The surface this antibody covers is a patchwork of strands and loops, with a little helix at its edge. Aromatic rings and prolines offer places for close nonpolar contact, while histidines, charged side chains and exposed backbone offer polar partners. It belongs to a LytTR family transcriptional regulator DNA-binding domain-containing protein from Phocaeicola plebeius.

The target sequence, which may be one domain of that protein: MGNLRVLHSNHIGYFKYISTKKSWEIALTDGSFVRLKGNLRAKNLCAYNDRFIQIHQSYIINIQYLCMIQNNHCIMYPPFHHIYELCISQKYKRELTAYFYQF

The starting binder, an antibody Fv: VH: QVQLQQSGPGLVKPSQTLSLTCGISGDSITSRYTAWNWLRQSPSRGLEWLGRTYYFDSFVNDYAVSMKSRITINPDTSRNQFSLQLNSVTPEDTAVYYCAREKISETETGYIIDMVWGRGTLVTVSS VL: QSVLTQPPSASGTPGQRVTISCSGSSSLGDHSPINWYQQVPGKPPKLLIYYNSRRASGVSDRFSGSKSGTSASLAISGLQSEDEADYYCEAFDLSIKTWVFGGGTKLTVL

Structure prediction before any mutation:
């Protein structure tokens, strides 16, 4: 990770907040992670692309990779199928429902 | 050290339900970052992924689309095991069936994936 | 026809480098990872490579993977007799929303 990388949004699967580091981490299509600086907030990340939807205080997903929702869990297309923790919290549930119905 | 112990009948008649069980020792079926898979292997169709179950606040089941009308994977927390039921079997369902644990660890740079497989159970579907 | 095509066999002599190809169809997802498994006869498969090129825990650095487009390659350097096994590639087929495996390649060490 020592080189500058251009991160296109189609290479971003989700953001995870790492509480011990107080920063967001990006999961990329090649199975790697990139940690962001600690001054970035969820609203800044979501504003970057309208496909970035916050589902939990610790998770923002790229809906491009959303396969289905089961029992409030987001099941993702590969390469993001290994994230088992994408649970929609009650706070964000209303917003997500309106998103799918208000298109 | 994790071990998977498979059990179930080796012979099933057509149109009946195939039922297999995978017992888990050295880990818990509710362990985080862990998926519990069923797969099978036959000479004619090769390796096939059937589905998985995993736990985070509740169990999630994720089945191969071609199988979802016939398959059920049942986690059992009290026995620390998970089962496979495949309904309405035909001779094409004859295969060695495997259970497998997939455990994910996150590093600063990416995922580490560890897999443990059961020994396999030959199931023959025949009159 | 299989979405993932592998040669049915490959061979090499000890110390040689061998590659095994895996050719995917256009029905694979845009960023579907290619995984590789080794299966010694009589034993279950063992994960070798995941996410195209990452080695699973305990796998020798003699094994390496690469992917270009929908095609992938597994390379084995410094070939040893214990490398004699069947090798399978795996990818996600978006058109049927299912993980699929190649037909397998039997590697013989001469």
């Amino acid at each position: 990770m020592g080189n500058l990388r251009v991160l296109h949004s189609n290479h971003i699967g989700y953001f995870k907040y790492i509480s011990t580091k107080k920063s967001w981490e990006i999961a990329l299509t090649d199975g790697s992670f990139v940690r962001l600086k600690g001054n970035l907030r969820a609203k800044n990340l979501c504003a970057y692309n309208d496909r970035f939807i916050q589902i939990h205080q610790s998770y923002i997903i790229n809906i491009q990779y959303l396969c289905m929702i089961q029992n409030n869990h987001c099941i993702m297309y590969p390469p993001f199928h290994h994230i088992y923790e994408l649970c929609i919290s009650q706070k964000y549930k209303r917003e997500l429902t309106a998103y799918f119905y208000q298109f | 050290q994790v071990q998977l112990q498979q059990s179930g009948p080796g012979l099933v008649k057509p149109s009946q339900t195939l039922s297999l069980t995978c017992g888990i020792s050295g880990d818990s079926i509710t362990s985080r970052y862990t998926a519990w898979n069923w797969l099978r292997q036959s000479p004619s169709r090769g390796l096939e992924w059937l589905g998985r179950t995993y736990y985070f606040d509740s169990f999630v089941n994720d089945y191969a689309v071609s199988m979802k009308s016939r398959i059920t994977i049942n986690p059992d927390t009290s026995r620390n095991q998970f089962s496979l039921q495949l309904n309405s079997v035909t001779p094409e369902d004859t295969a060695v069936y495997y259970c497998a644990r997939e455990k994910i660890s996150e590093t600063e740079t990416g995922y580490i994936i560890d897999m443990v497989w059961g020994r396999g159970t030959l199931v023959t579907v025949s009159s | 026809q299989s979405v993932l095509t592998q040669p049915p066999s490959a061979s090499g002599t000890p110390g040689q480098r061998v590659t095994i190809s895996c050719s995917g169809s256009s029905s694979l997802g845009d960023h579907s990872p290619i995984n590789w498994y080794q299966q010694v006869p009589g034993k279950p498969p063992k994960l070798l490579i995941y996410y195209n090129s990452r080695r699973a825990s305990g796998v020798s650095d003699r094994f390496s993977g690469s992917k270009s487009g929908t095609s992938a390659s597994l390379a084995i350097s410094g070939l040893q007799s214990e490398d004699e096994a069947d090798y399978y590639c795996e990818a996600f087929d978006l058109s049927i929303k299912t993980w699929v495996f190649g037909g397998g390649t039997k590697l013989t060490v001469l």

Every structure and outcome here is a computer prediction rather than a measurement, and real binding may differ. Binder residues are marked HC for heavy chain or LC for light chain, and are numbered sequentially along each chain. Residues with no such mark belong to the target.

At the start, the heavy chain meets the stretch from His81 to Glu85, with CDR-H2 reaching toward Gln70 and CDR-H3 lying along the strand at Phe33. The light chain covers Thr29 to Gly31 and the loop from Tyr77 to Pro79. Each design is made from the best one so far, called the parent, and compared with it.

The first design alters the binder by LC His31Gly, and its predicted grip on the target tightens. In CDR-L1, the histidine rests against Thr29 and Tyr65. Glycine gives up that side chain and hydrogen-bonds to Thr29 through its backbone. The whole pose shifts: HC Ala35 and HC Tyr54 leave Tyr84, while HC Arg32 and the backbones of HC Tyr33 and HC Tyr55 engage it. Removing bulk may let the antibody settle more comfortably. This design becomes the parent.

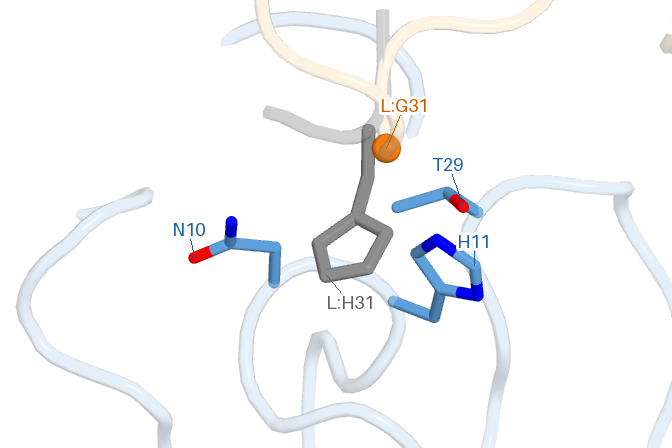
LC His31Gly near Asn10, His11 and Thr29, with the old binder laid onto the new pose, the old side chain in gray, the new residue in orange and the target's residues in blue. Throughout, dashed lines are the polar contacts of just the one model drawn; a bond that most other predictions lack is treated as absent in the text.

With HC Val60Glu, LC Tyr51Pro and LC Phe92Arg in place, the binder is predicted to underperform the parent badly. In the parent, the valine lies against Met68 and Ile75, the tyrosine against Asp30 and Gly31, and the phenylalanine against Tyr77 and Pro78. The new design has no reliable docked structure, so its contacts are unknown. Putting charges at those nonpolar spots could be costly, as could a proline in CDR-L2, but the blame cannot be divided.

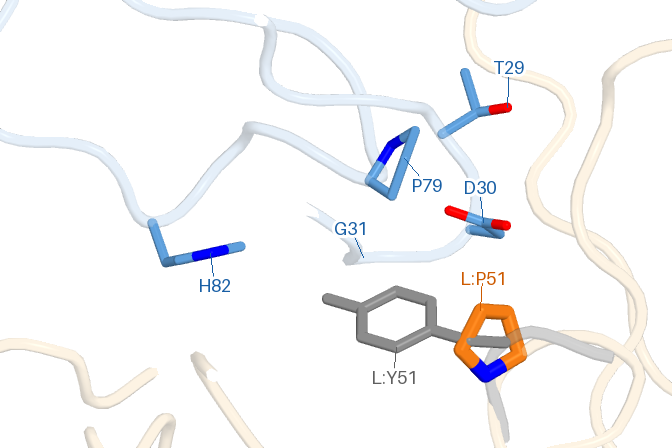
LC Tyr51Pro laid onto the parent's pose, near Thr29, Asp30, Gly31, Pro79 and His82.

The binder with HC Ser58Arg is expected to bind far less avidly than the parent. The small CDR-H2 serine hydrogen-bonds to Gln70, and with arginine there the antibody cannot be placed on the target with any certainty. A long, charged side chain may be a poor substitute for that short link.

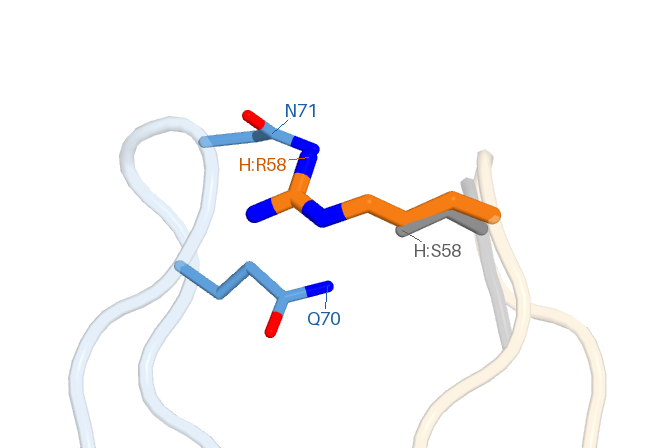
HC Ser58Arg laid onto the parent's pose, beside Gln70 and Asn71.

For LC Arg54Lys, the computed outcome is improved engagement. The CDR-L2 arginine only grazes Asp30, Gly31 and Ser32, and lysine keeps the positive charge while grazing the first two. Elsewhere, the backbone hydrogen bond from HC Tyr33 to Tyr84 disappears. These contacts do not explain the gain, but the lysine is carried forward.

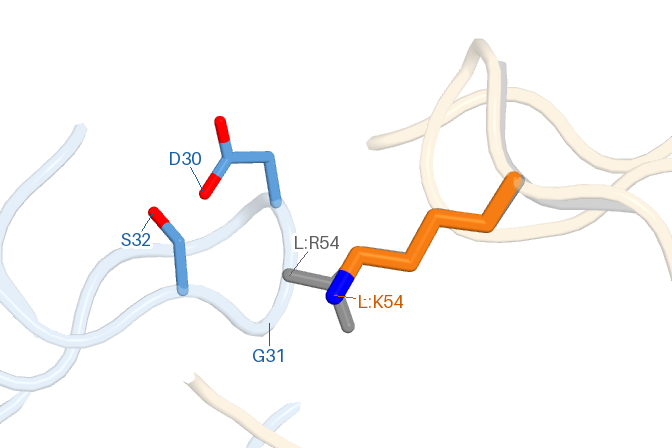
LC Arg54Lys next to Asp30, Gly31 and Ser32.

Where HC Phe56Val, HC Phe59Trp and HC Glu106Arg are made together, predicted affinity climbs. In CDR-H2, valine covers His73, Ile75 and Tyr84 as phenylalanine did. HC position 59, previously without a steady partner, now hydrogen-bonds to Gln70 through its backbone. In CDR-H3, the glutamate sat near the like-charged Glu85, whereas arginine forms a salt bridge with Glu25 and stays against Phe33, although it comes close to the positive Lys16. HC Tyr54 also picks up His81. The charge reversal is an appealing explanation, but no swap is tested alone. All three enter the parent.

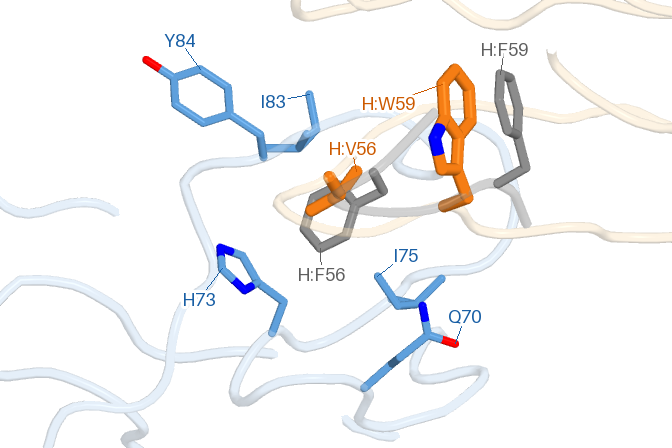
HC Phe56Val and HC Phe59Trp with Gln70, His73, Ile75, Ile83 and Tyr84.

Altering the binder by HC Tyr33Ile leaves its modelled grip about as it was. This CDR-H1 tyrosine spans Ile83, Tyr84 and Glu85 and hydrogen-bonds to the glutamate. Isoleucine retains only Tyr84, which suggests that the ring's wider reach adds little. The parent keeps its tyrosine.

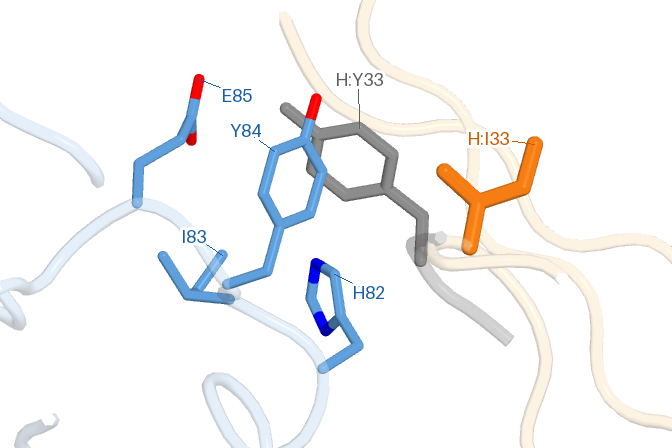
HC Tyr33Ile beside His82, Ile83, Tyr84 and Glu85.

With LC Gly31Phe, the binder is predicted to fall far behind the parent. The ring presses against Asn10, His11, Thr29 and Pro79, but the backbone hydrogen bond to Thr29 is gone. Across the interface, the heavy chain loses contacts with His81, Ile83 and Tyr84. Both histidine and phenylalanine fare worse than glycine here, so a ring probably props the antibody out of its preferred seat, however much surface it touches.

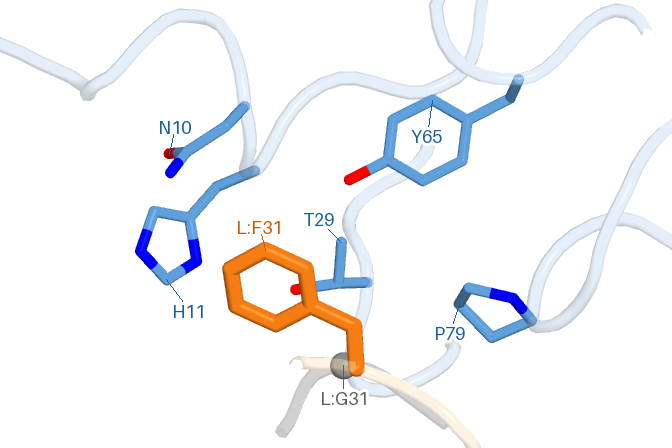
LC Gly31Phe among Asn10, His11, Thr29, Tyr65 and Pro79, with the old binder laid onto the new pose.

The binder carrying HC Ile104Glu should, by prediction, bind less avidly than the parent. The CDR-H3 isoleucine leans on His82, and glutamate keeps that contact and adds a hydrogen bond. However, HC Tyr54 lets go of His81 and HC Tyr33 of Ile83. The new bond may not repay the cost of drawing a charged group away from water and unsettling its neighbours.

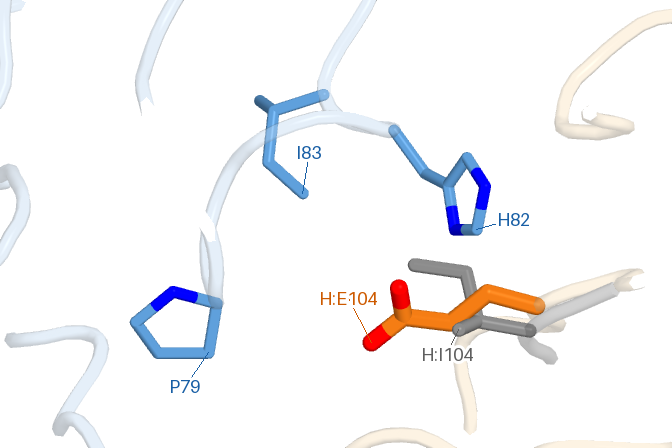
HC Ile104Glu near Pro79, His82 and Ile83.

LC Tyr51Phe brings no real change in predicted engagement. Without the hydroxyl, the CDR-L2 ring still lies over Asp30 and Gly31, and it also reaches Pro79. The hydroxyl appears dispensable, but with nothing gained the tyrosine stays.

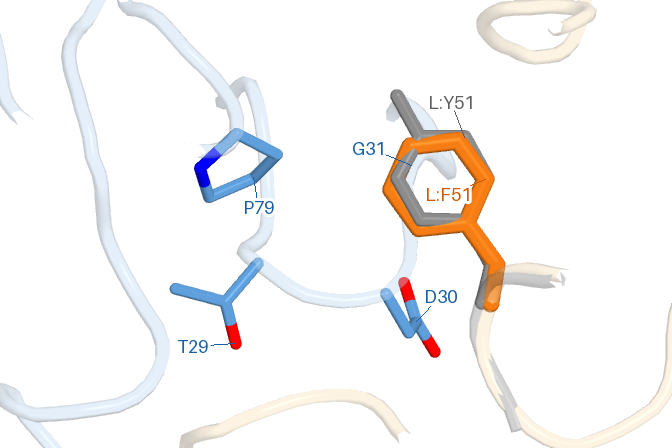
LC Tyr51Phe with Thr29, Asp30, Gly31 and Pro79.

Where HC Thr34Ala, HC Tyr111Val and LC Phe92Met are combined, computed affinity drops steeply. HC position 34 merely brushes His82 either way. In CDR-H3, valine preserves the backbone pairing with Gly31 and the contact with Phe33, but loses the tyrosine's hydrogen bond to Tyr14 and its reach to Ile83. In CDR-L3, methionine keeps Pro78 and loses Tyr77. Giving up these aromatic rings is a plausible cause, though their shares are unknown.

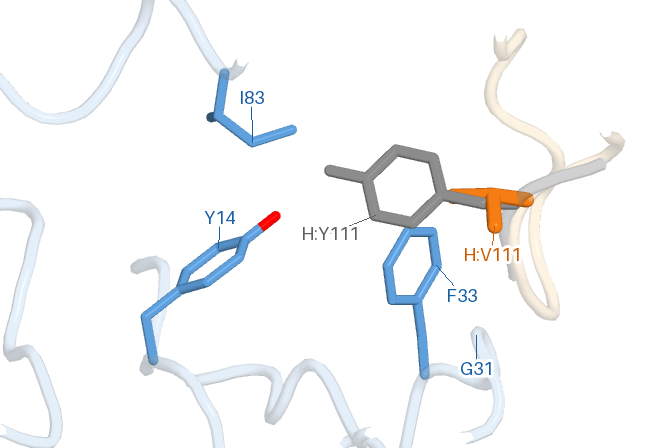
HC Tyr111Val near Tyr14, Gly31, Phe33 and Ile83.

The swap HC Tyr33Thr keeps the predicted grip roughly unchanged. Like isoleucine, threonine touches Tyr84 and forgoes Ile83 and the hydrogen bond to Glu85. A smaller side chain, polar or not, seems to be enough at this spot. The parent is retained.

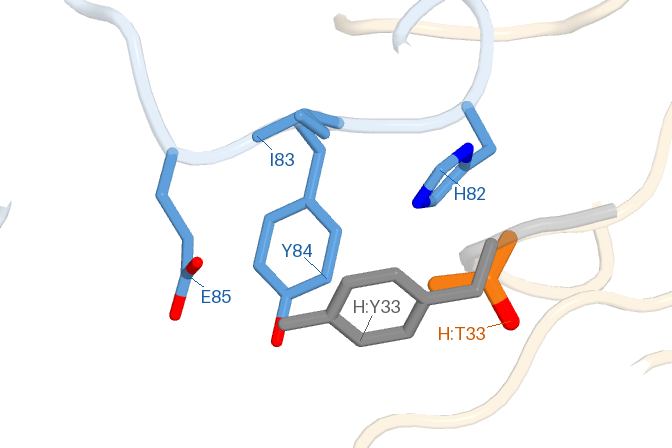
HC Tyr33Thr beside His82, Ile83, Tyr84 and Glu85.

With LC Tyr51Ile in place, the modelled binder does far worse than the parent. Isoleucine touches Asp30 and Pro79 but no longer covers Gly31, and the heavy chain's contacts around His81 to Tyr84 rearrange. Since phenylalanine is tolerated, shape is the likely issue. A flat ring can lie closely over a glycine's exposed backbone in a way that a branched side chain cannot.

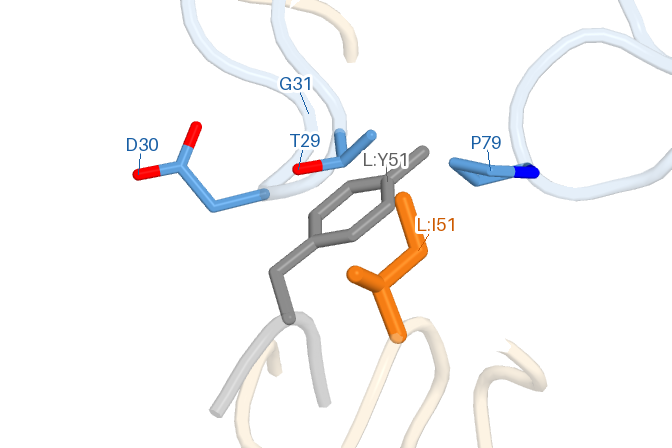
LC Tyr51Ile with Thr29, Asp30, Gly31 and Pro79.

The binder with HC Tyr33Leu, HC Ile104Thr and LC Lys54Tyr is expected to bind less avidly than the parent. Leucine holds only Tyr84, threonine still meets His82, and the new tyrosine skims Asp30 and Ser32 without the lysine's positive charge. HC Val56 also loses Ile75. Other smaller residues are tolerated at HC position 33, so suspicion leans toward the remaining swaps, without singling out either.

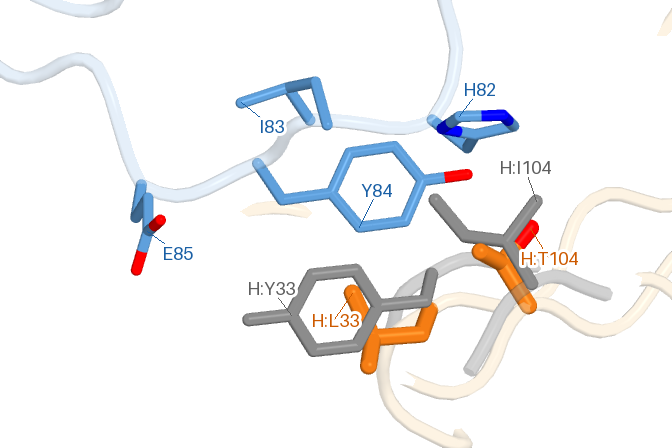
HC Tyr33Leu and HC Ile104Thr along His82, Ile83, Tyr84 and Glu85.

The computed outcome of HC Arg52His, HC Ser58Arg and LC Pro33Leu is a large loss of engagement. Each thins out a contact. In CDR-H2, histidine keeps His81 but misses Pro78, and the new arginine hovers by Gln70 and Asn71 without the serine's hydrogen bond. In CDR-L1, leucine keeps Pro79 but misses Thr29. HC Ser58Arg fared very poorly alone on an earlier parent, so the other swaps need not be responsible.

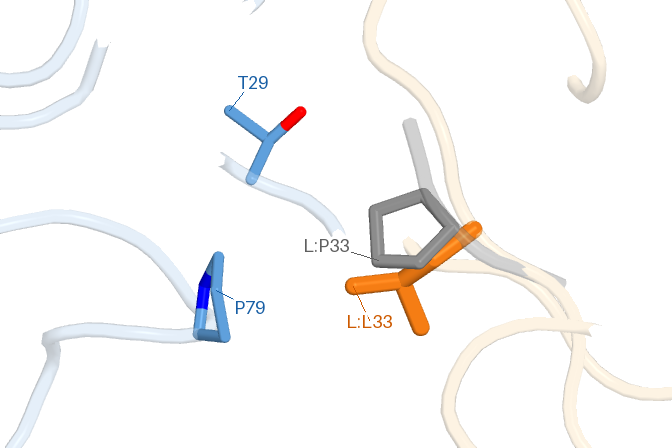
LC Pro33Leu next to Thr29 and Pro79.

Where HC Arg32Tyr, HC Thr109Val and HC Gly110Asn are made, predicted affinity falls sharply. The CDR-H1 arginine lies against Tyr84 and hydrogen-bonds to it, while tyrosine scarcely reaches it. In CDR-H3, the backbone pairing between HC position 109 and Phe33 is lost, and the asparagine only grazes Gly31. Glycine permits backbone angles that other residues resist, so the loop may no longer line up with the target's strand, though no swap is isolated.

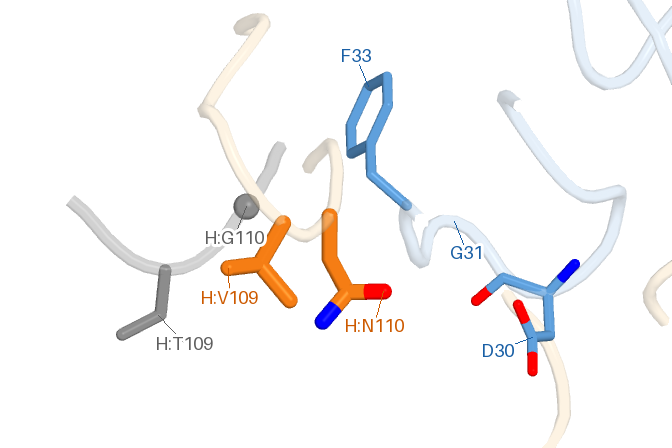
HC Thr109Val and HC Gly110Asn near Asp30, Gly31 and Phe33, with the old binder laid onto the new pose.

Altering the binder by LC Phe92Pro greatly loosens its predicted grip. Phenylalanine spans Tyr77 and Pro78, whereas proline reaches only Pro78. New polar contacts from the heavy chain to Asn71, His73 and Glu85 do not make up for it. The methionine design also lost Tyr77, which fits a need for an aromatic ring here, although proline could additionally distort CDR-L3.

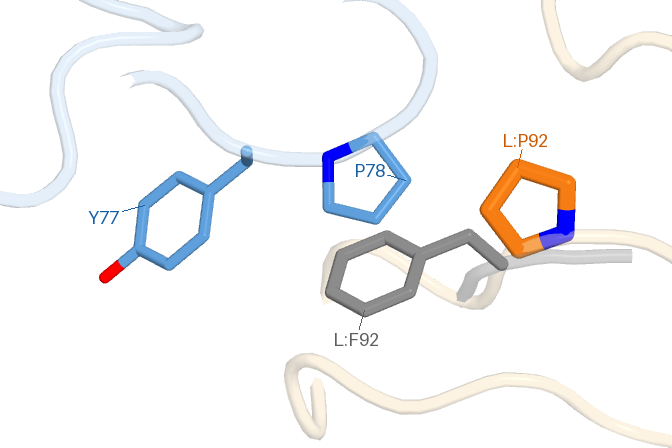
LC Phe92Pro beside Tyr77 and Pro78.

With HC Arg32Leu, the binder is predicted to roughly match the parent. Leucine still rests on Tyr84 but cannot hydrogen-bond to it. Nonpolar contact with that ring appears sufficient, with the charge optional. The arginine remains in the parent.

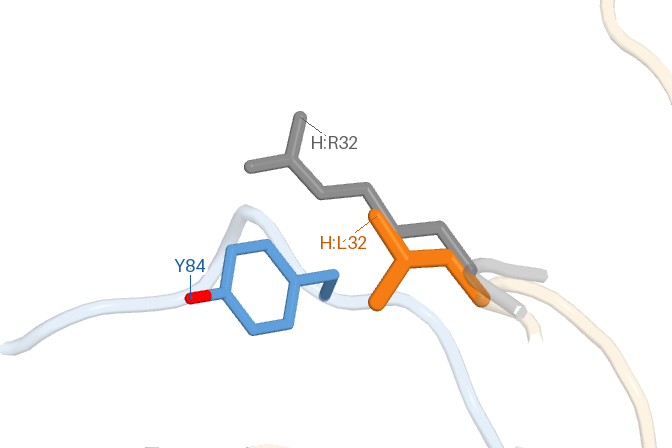
HC Arg32Leu next to Tyr84.

The binder with HC Tyr54Ile is predicted to bind more avidly than the parent. The CDR-H2 tyrosine touches His81 and His82 and hydrogen-bonds to the His81 backbone. Isoleucine keeps only the contact with His81, and HC Glu102 now lies against His82. A more compact side chain may let CDR-H3 fit more closely against these histidines. The swap is kept.

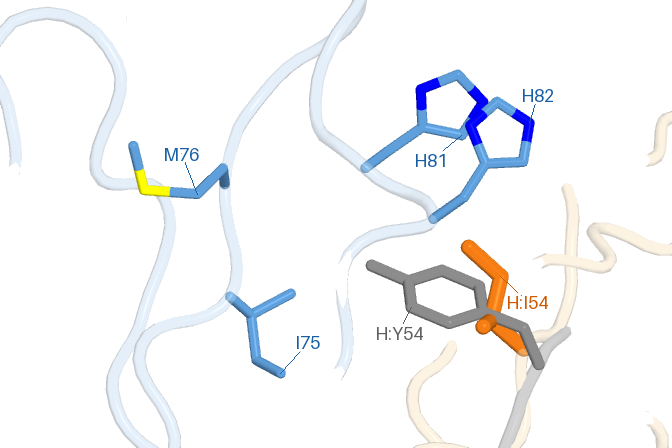
HC Tyr54Ile near Ile75, Met76, His81 and His82.

That design is the best overall, with a confidently modelled interface and far better predicted binding than the starting antibody. It carries LC His31Gly, LC Arg54Lys, HC Phe56Val, HC Phe59Trp, HC Glu106Arg and HC Tyr54Ile.

Its sequence: VH: QVQLQQSGPGLVKPSQTLSLTCGISGDSITSRYTAWNWLRQSPSRGLEWLGRTIYVDSWVNDYAVSMKSRITINPDTSRNQFSLQLNSVTPEDTAVYYCAREKISRTETGYIIDMVWGRGTLVTVSS VL: QSVLTQPPSASGTPGQRVTISCSGSSSLGDGSPINWYQQVPGKPPKLLIYYNSKRASGVSDRFSGSKSGTSASLAISGLQSEDEADYYCEAFDLSIKTWVFGGGTKLTVL

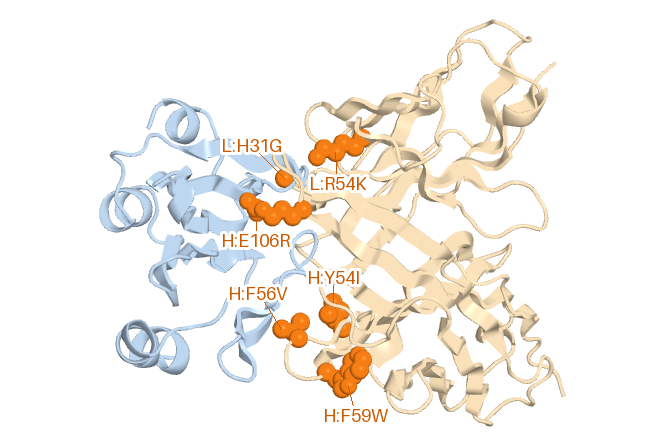
The whole final complex, with the target in pale blue, the binder in pale orange and the side chains that differ from the start as orange spheres.

So what does this target want? On the light chain, the predictions favor glycine at position 31, where the backbone can reach Thr29, and aromatic rings at 51 over Gly31 and at 92 against Tyr77 and Pro78. Lysine edges out arginine at LC position 54, for reasons that remain unclear.

On the heavy chain, they favor compact nonpolar side chains at 54 and 104, against His81 and His82, and a small hydrogen-bonding residue at 58, beside Gln70. Evidence from combined swaps also supports valines at 56 and 60 around Ile75, tryptophan at 59, arginine at 106 facing Glu25, and an intact Thr109, Gly110 and Tyr111 along the strand at Phe33. HC positions 32 and 33 are more forgiving, with the tolerated swaps all keeping contact with Tyr84.

The predictions argue against a ring at LC position 31, isoleucine at LC 51, proline at LC 92, arginine at HC 58 and glutamate at HC 104. On this surface, an extra contact or hydrogen bond is not expected to help if it disturbs how the rest of the antibody sits.